Scientist: The target is bacterial peptide deformylase: MNIALLGEDVLRQTAQAVEDFSDAGLAAFIAKLKQAMLAAGGIGIAAPQVFDPRAVMIIASKANERYPDAPDMLPVVMINPTIISCSPEMEKGWEGCLSVPKLRGLVPRHRQVTFSYQDEQGTEHCLTWQGFLARIFQHEYDHLTGKVWLDRVESMADVIAEEVYFSRLQANR

The starting binder is a nanobody, numbered sequentially along its chain: QLQLVESGGGLVQAGGSMRLSCAASRNIRFYFHGWHRQAPGKQRELVAKIHATITDYADSVKGRFTISRDNTKNTVYLQMNSLKVEDTAVYYCAAYYPIQQEYYWGQGTQVTVSS

The two are predicted to dock like this:
Amino acid sequence: MNIALLGEDVLRQTAQAVEDFSDAGLAAFIAKLKQAMLAAGGIGIAAPQVFDPRAVMIIASKANERYPDAPDMLPVVMINPTIISCSPEMEKGWEGCLSVPKLRGLVPRHRQVTFSYQDEQGTEHCLTWQGFLARIFQHEYDHLTGKVWLDRVESMADVIAEEVYFSRLQANR
Amino acid sequence: QLQLVESGGGLVQAGGSMRLSCAASRNIRFYFHGWHRQAPGKQRELVAKIHATITDYADSVKGRFTISRDNTKNTVYLQMNSLKVEDTAVYYCAAYYPIQQEYYWGQGTQVTVSS
């Protein structure tokens, strides 16, 4: 799968709801989307990032050097996700994505989000996430509404080259 | 396109009960659903809304009205108890999909509460 880069029209469009959960084409697409996320070493991906207009995203938090206490989880496929409510409290945190290469930014996100989604069988789930997981959810959900993390930064001064970001991580170990 | 059809309105005495139904033409699980009402000469106001298991109500109807959803029938209900004359209005079913910012409305059903 090719990754849609900043400037591609699909990244600025609102996603289309999935209505047919028995479609074999959908199942095949989700399998490919999972593979694309894993191949890129990502902890989340949205369908518009691979030129698909559907309201589909995947989140797979995994402990890593930056977040050693991040919960490990199996990938969660979220179809037709919807934010129900957000905390008034905001936190800034570093983000990057495959569609905005070579850059990282300090992005404000709601500390807690309550949301719904349908799984691959169309079964509805309602969850409340906080902290890192809430950040990943909001990041991927933005792709479904035609936004990228650059749209959320408070100042361009909060955007740095990815090499600088990783250099800072190594220096602070 | 999603289509919404209300039913169940009519004439009822104050203190009585009535149940409104809103049949959707297709899967309603990912929509926000609500009931709005418009009394003569007034603006349309939200009465109740539901998404997943989360509900919310206007203060004027709390404890008297209950919104619910039956996903197997693609139907949203408004159970109205302890009706008052001021509940007299045309009641509209609405559905909202936030990702595309799309609202869908039914044609409305009249509820008349007589003293």

Where does it sit?

Colleague: Across strands, loops and a helix. The binder's CDR1 meets target A17, E19 and N80 and reaches the strands, where CDR2 lies against target T82, I84, S116 and C126. CDR3 extends between target A15 and the helical residues Y141, L144 and T145. All structures and outcomes here are computed rather than measured.

Scientist: Where does the binder mutant Y97I+P98H+I99L stand relative to the start?

Colleague: Far behind in predicted binding. Originally, binder Y97 rests on target A17, P98 on target T82, and I99 on target A15 and the helix. The mutant has no reliable pose, so disruption of that CDR3 fit is only an inference.

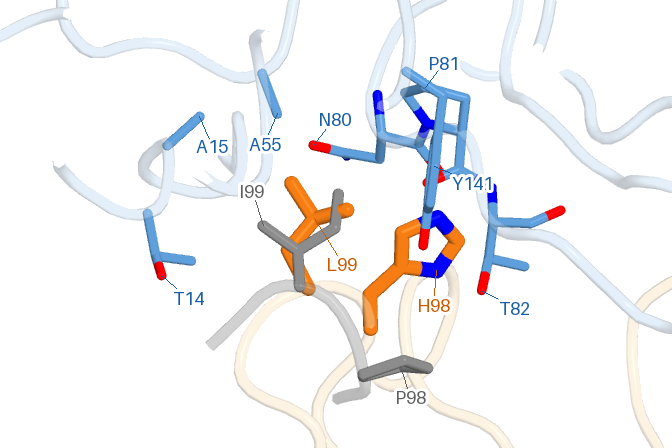
Binder I99L and P98H near target A15, T82 and Y141, with old side chains gray, new ones orange and target residues blue. Only one of the repeated predictions is pictured each time, with dashes for its possible hydrogen bonds; only those that persist from model to model count as bonds in the text.

Scientist: Does F30Q+I54V weaken or strengthen the association?

Colleague: It is predicted to weaken it greatly. Binder F30 lies against target A17, E19 and N80, and binder I54 against target I84 and C126. Both mutations remove nonpolar surface, which may matter, but the new contacts are uncertain.

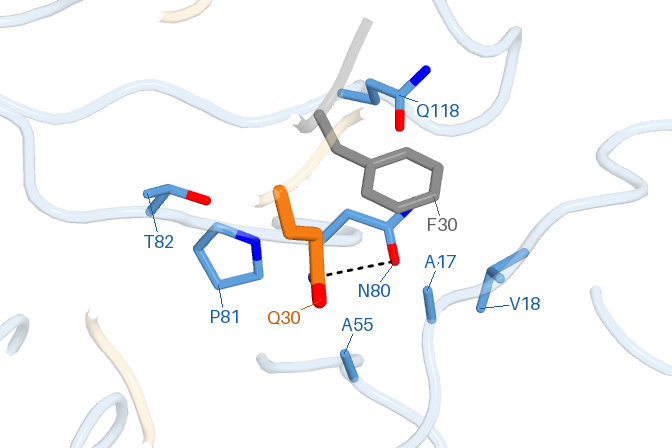
Binder F30Q near target A17, N80 and Q118.

Scientist: Is R29L+F30P+H51K predicted to be the better binder?

Colleague: Yes, far better, and it becomes the running best. Binder R29 hydrogen-bonds to the target G122 backbone, whereas leucine lies against target Q118 while retaining E124. P30 keeps target A17 and N80, and may stiffen CDR1. K51 only grazes target I84, giving up histidine's packing and bond to target S116. Elsewhere, binder N27 and Y97 gain hydrogen bonds to target Q118 and A15, though R26 loses its salt bridge to target E19. No single mutation can take the credit.

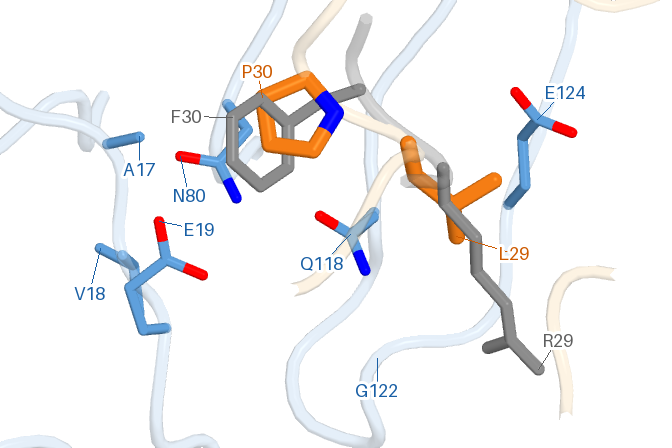
Binder F30P and R29L near target A17, N80, Q118 and E124.

Scientist: Where does K51R+E102V stand against that running best?

Colleague: About level in the predictions, so neither mutation is kept. Arginine turns lysine's glancing contact with target I84 into a backbone hydrogen bond, without evident benefit. Binder position 102 makes no lasting contact either way.

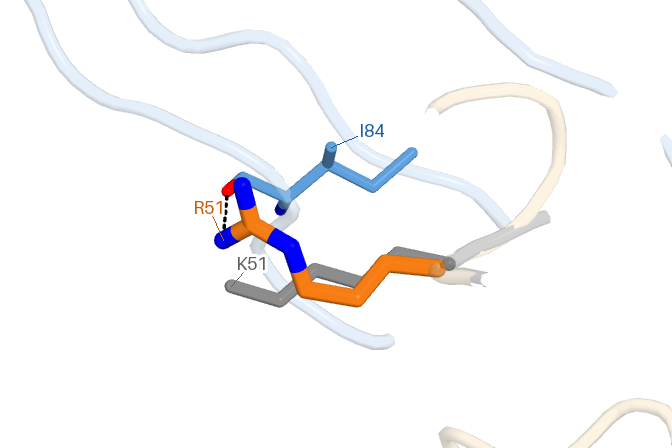
Binder K51R beside target I84.

Scientist: Does H33M weaken or strengthen binding?

Colleague: It strengthens predicted binding and is carried forward. Neither side chain steadily touches the target, but binder F32 regains target I84, and binder K51 picks up target T82 and a hydrogen bond to S116. Binder N27 loses its bond to target Q118. Methionine may act indirectly, by settling its neighbors.

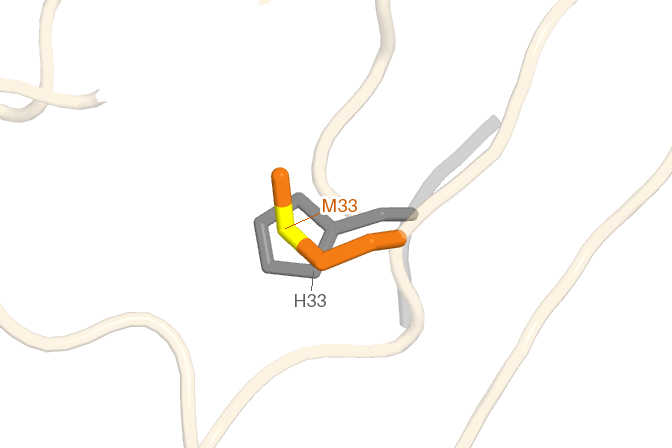
Binder H33M, with no target residue close enough to draw.

Scientist: Is K51N+Y97A+I99K expected to bind better?

Colleague: No, far worse, and it cannot be placed with confidence. Asparagine cannot reproduce binder K51's salt bridge to target E124, alanine removes the ring lying on target A17, and lysine brings charge to where isoleucine meets target Y141 and L144. Any of these could contribute.

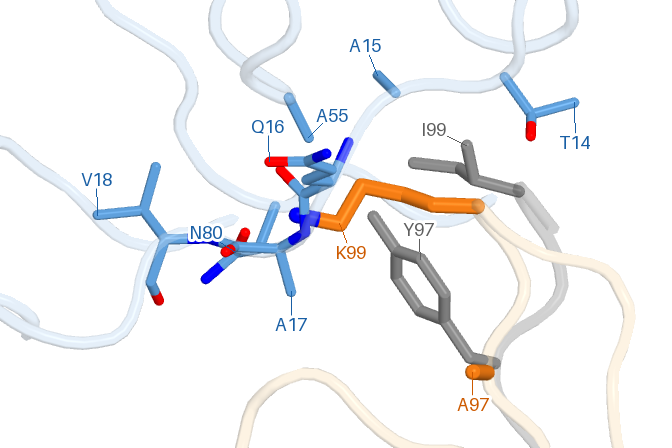
Binder I99K and Y97A, laid onto the earlier design's pose, near target T14, A15 and A17.

Scientist: How does I54V+E102V compare with the running best?

Colleague: It is predicted to be level and is not kept. Valine at binder 54 still reaches target I84, so isoleucine's extra carbon seems dispensable. Binder position 102 again has no steady partner.

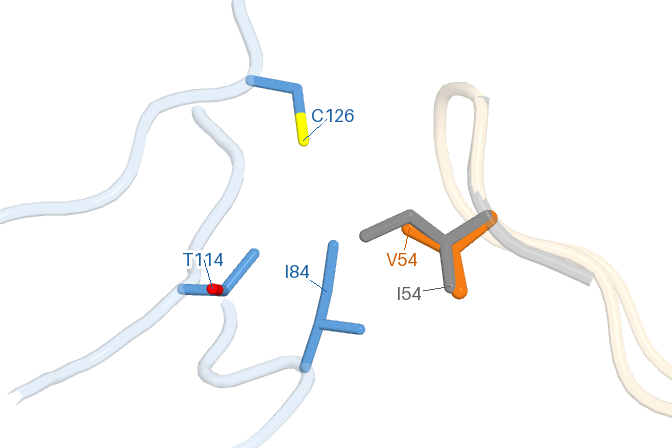
Binder I54V near target I84, T114 and C126.

Scientist: Does L29I+K51F loosen or tighten the association?

Colleague: It loosens it greatly, as modelled. Isoleucine keeps leucine's partners, target Q118 and E124. Phenylalanine still covers target T82 and I84, but forfeits lysine's hydrogen bond to target S116 and salt bridge to E124. Binder P30, F32 and A52 also lose packing. The ring may suit this partly polar spot poorly, though its effect is not isolated.

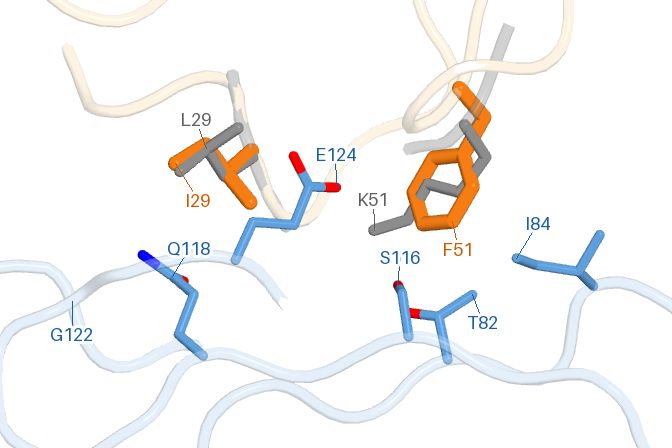
Binder K51F and L29I near target T82, I84, S116, Q118 and E124.

Scientist: Is N27I+K51R+Y97L predicted to be the better binder?

Colleague: No, much worse. Binder I27 settles against target E19 and F21, where asparagine made little contact. R51 keeps the bond to target S116 and adds one to the N80 backbone, but lacks lysine's packing and salt bridge. L97 still touches target A17, without the bonds to the A15 and A17 backbone. The losses apparently outweigh the gains.

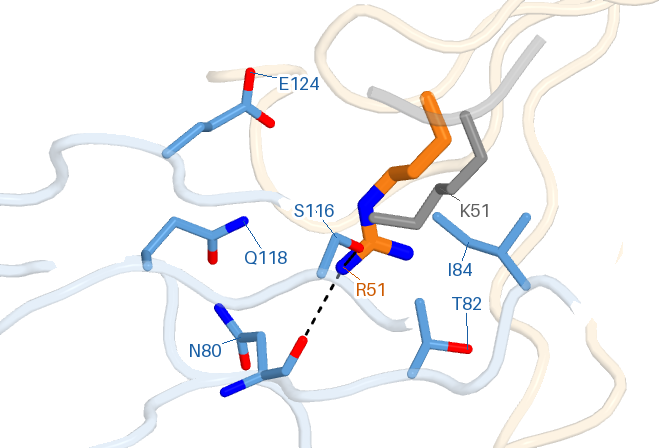
Binder K51R near target N80, T82, S116 and E124.

Scientist: Where does P30S+Y31R+Q100L stand?

Colleague: Far behind the running best in predicted binding. Binder R31 forms a salt bridge with target E19, which tyrosine only brushed. However, S30 keeps target N80 while losing A17, and L100 loses glutamine's hydrogen bonds to the target T14 and A15 backbone. A new charge pair does not guarantee a better interface.

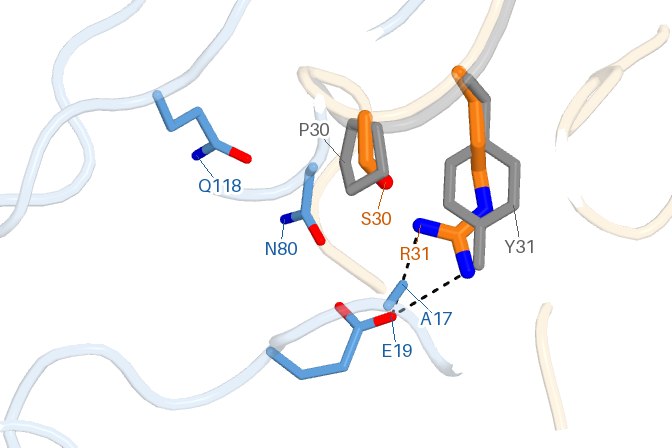
Binder P30S and Y31R near target A17, E19 and N80.

Scientist: Does T53D+P98A weaken or strengthen the association?

Colleague: It is predicted to strengthen it, and both mutations join the running best. The contacts do not explain why. Binder 53 loses its faint touch on target C126, and A98 merely skims target T82 and Y141, where proline rested on T82. Even binder K51's salt bridge to target E124 disappears.

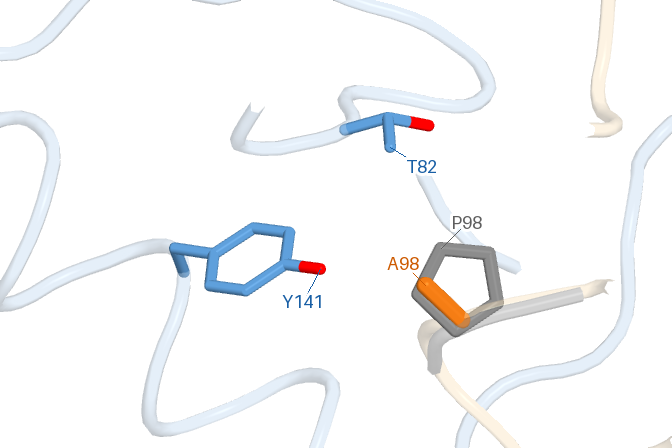
Binder P98A near target T82 and Y141.

Scientist: Is L29F+Y31P expected to improve binding?

Colleague: No, it comes out far worse, with no dependable pose. Binder L29 fits against target Q118 and E124, while Y31 hardly reaches target E19. A larger ring might crowd the first site, or a second consecutive proline might distort CDR1.

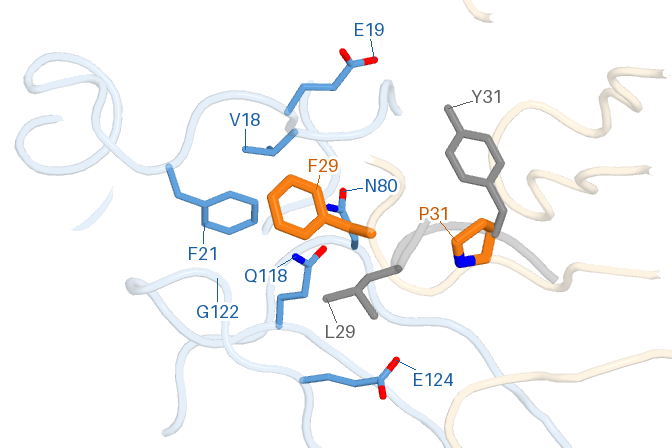
Binder L29F and Y31P, laid onto the earlier design's pose, near target E19, Q118 and E124.

Scientist: Where does R26Q+A52Y+Y97L rank against the running best?

Colleague: Far behind, by prediction, and its placement is uncertain. The mutations remove the charge paired with target E19, enlarge the small side chain against target C126, and replace the tyrosine bonded to the target A15 and A17 backbone. Their effects cannot be separated.

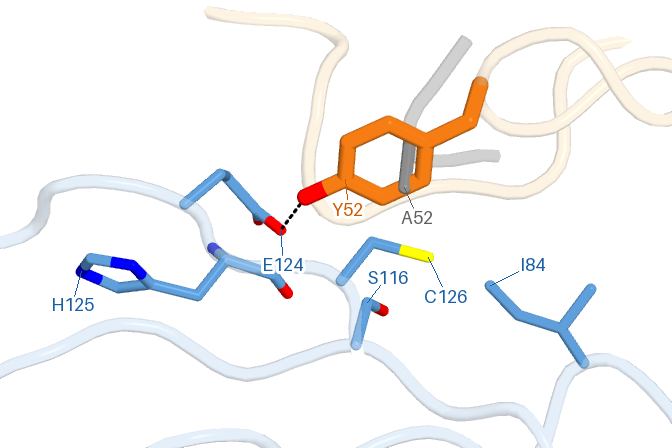
Binder A52Y near target I84, E124 and C126.

Scientist: Does L29N+A98P weaken or strengthen binding?

Colleague: It weakens predicted binding. Binder N29 retains target Q118 but loses E124. The restored proline, like alanine, only skims target T82 and Y141, and binder P30 regains target A17. Losing leucine's nonpolar packing is a plausible cost, though the proline may contribute.

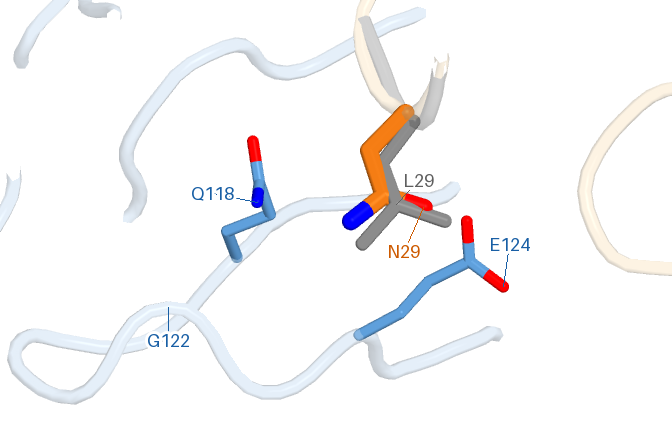
Binder L29N near target Q118, G122 and E124.

Scientist: Is Q100S predicted to be the better binder?

Colleague: No, comparable, so glutamine stays. Serine touches target T14 but lacks glutamine's bonds to the target T14 and A15 backbone. Those bonds therefore seem dispensable, which cautions against blaming their loss for the earlier result involving Q100L.

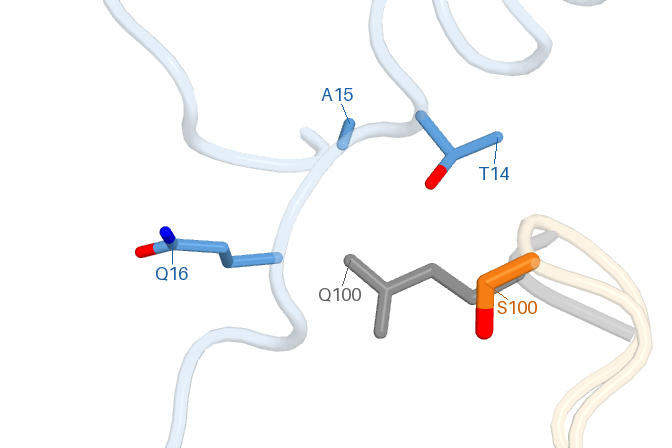
Binder Q100S near target T14, A15 and Q16.

Scientist: Where does K51R alone stand now?

Colleague: Behind the running best in the predictions. Arginine keeps lysine's contacts with target T82, I84 and S116, and adds hydrogen bonds to target T82 and the N80 backbone, so the contacts do not explain the decline. It was level earlier alongside E102V, suggesting that its effect depends on the surrounding binder residues.

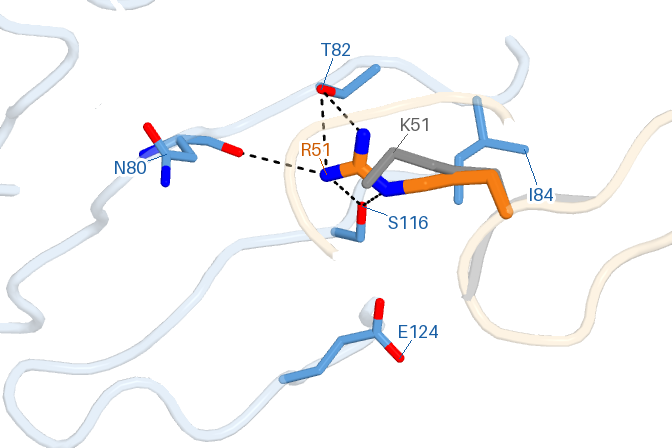
Binder K51R near target N80, T82, I84 and S116.

Scientist: Does L29M+A52G+A98P loosen or tighten the association?

Colleague: It is predicted to loosen it sharply. Methionine keeps leucine's contacts with target Q118 and E124, and proline sits more firmly than alanine on target T82. Glycine loses the packing on target C126 and only grazes E124. That missing methyl, or a more flexible CDR2, could matter, but A52G is not isolated.

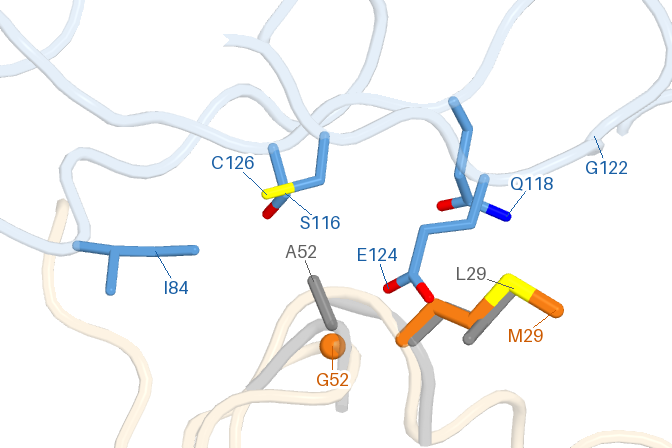
Binder L29M and A52G near target Q118, E124 and C126.

Scientist: Is R26G predicted to bind better?

Colleague: No, about the same, and arginine stays. Glycine gives up the salt bridge to target E19 and makes no steady contact, so that charge pair appears to contribute little.

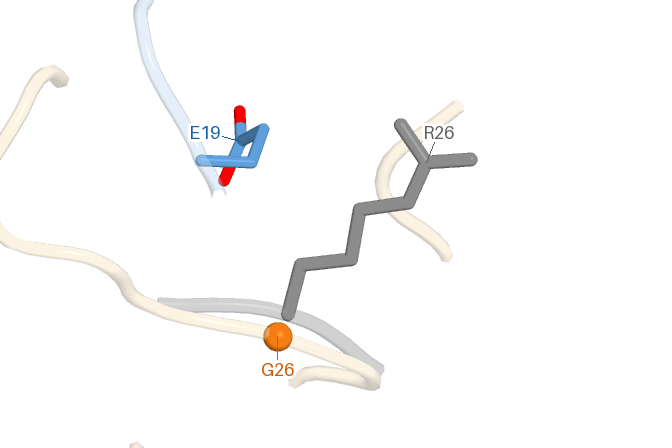
Binder R26G beside target E19.

Scientist: Which design is best overall?

Colleague: The one carrying R29L+F30P+H33M+H51K+T53D+P98A, with a confidently modelled interface and far better predicted binding than the start: QLQLVESGGGLVQAGGSMRLSCAASRNILPYFMGWHRQAPGKQRELVAKIKADITDYADSVKGRFTISRDNTKNTVYLQMNSLKVEDTAVYYCAAYYAIQQEYYWGQGTQVTVSS

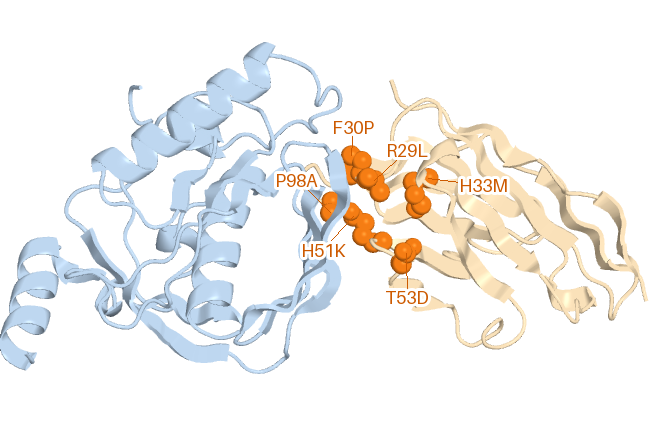
The final complex, with the target pale blue, the binder pale orange and side chains that differ from the start as orange spheres.

Scientist: What does this target want from a binder?

Colleague: The predictions favor compact packing across the strands: binder L29 on target Q118 and E124, aromatic F32 on target T82 and I84, small A52 on target C126, and isoleucine or valine at binder 54 on target I84. At binder 51 they favor lysine, whose carbon chain can pack while its tip bonds to target S116. On the loops and helix, they favor binder P30 against target N80, Y97 bonded to the target A15 and A17 backbone, and nonpolar I99 against target Y141 and L144. Binder M33 helps without steady contact, and D53 with A98 helps as a pair.

Binder positions 26, 100 and 102 tolerate some change. The predictions disfavor arginine at binder 51 in the final setting. With less certainty, because those mutations come in combinations, they also argue against rings at binder 29, 51 or 52, charge at 99, and replacing Y97.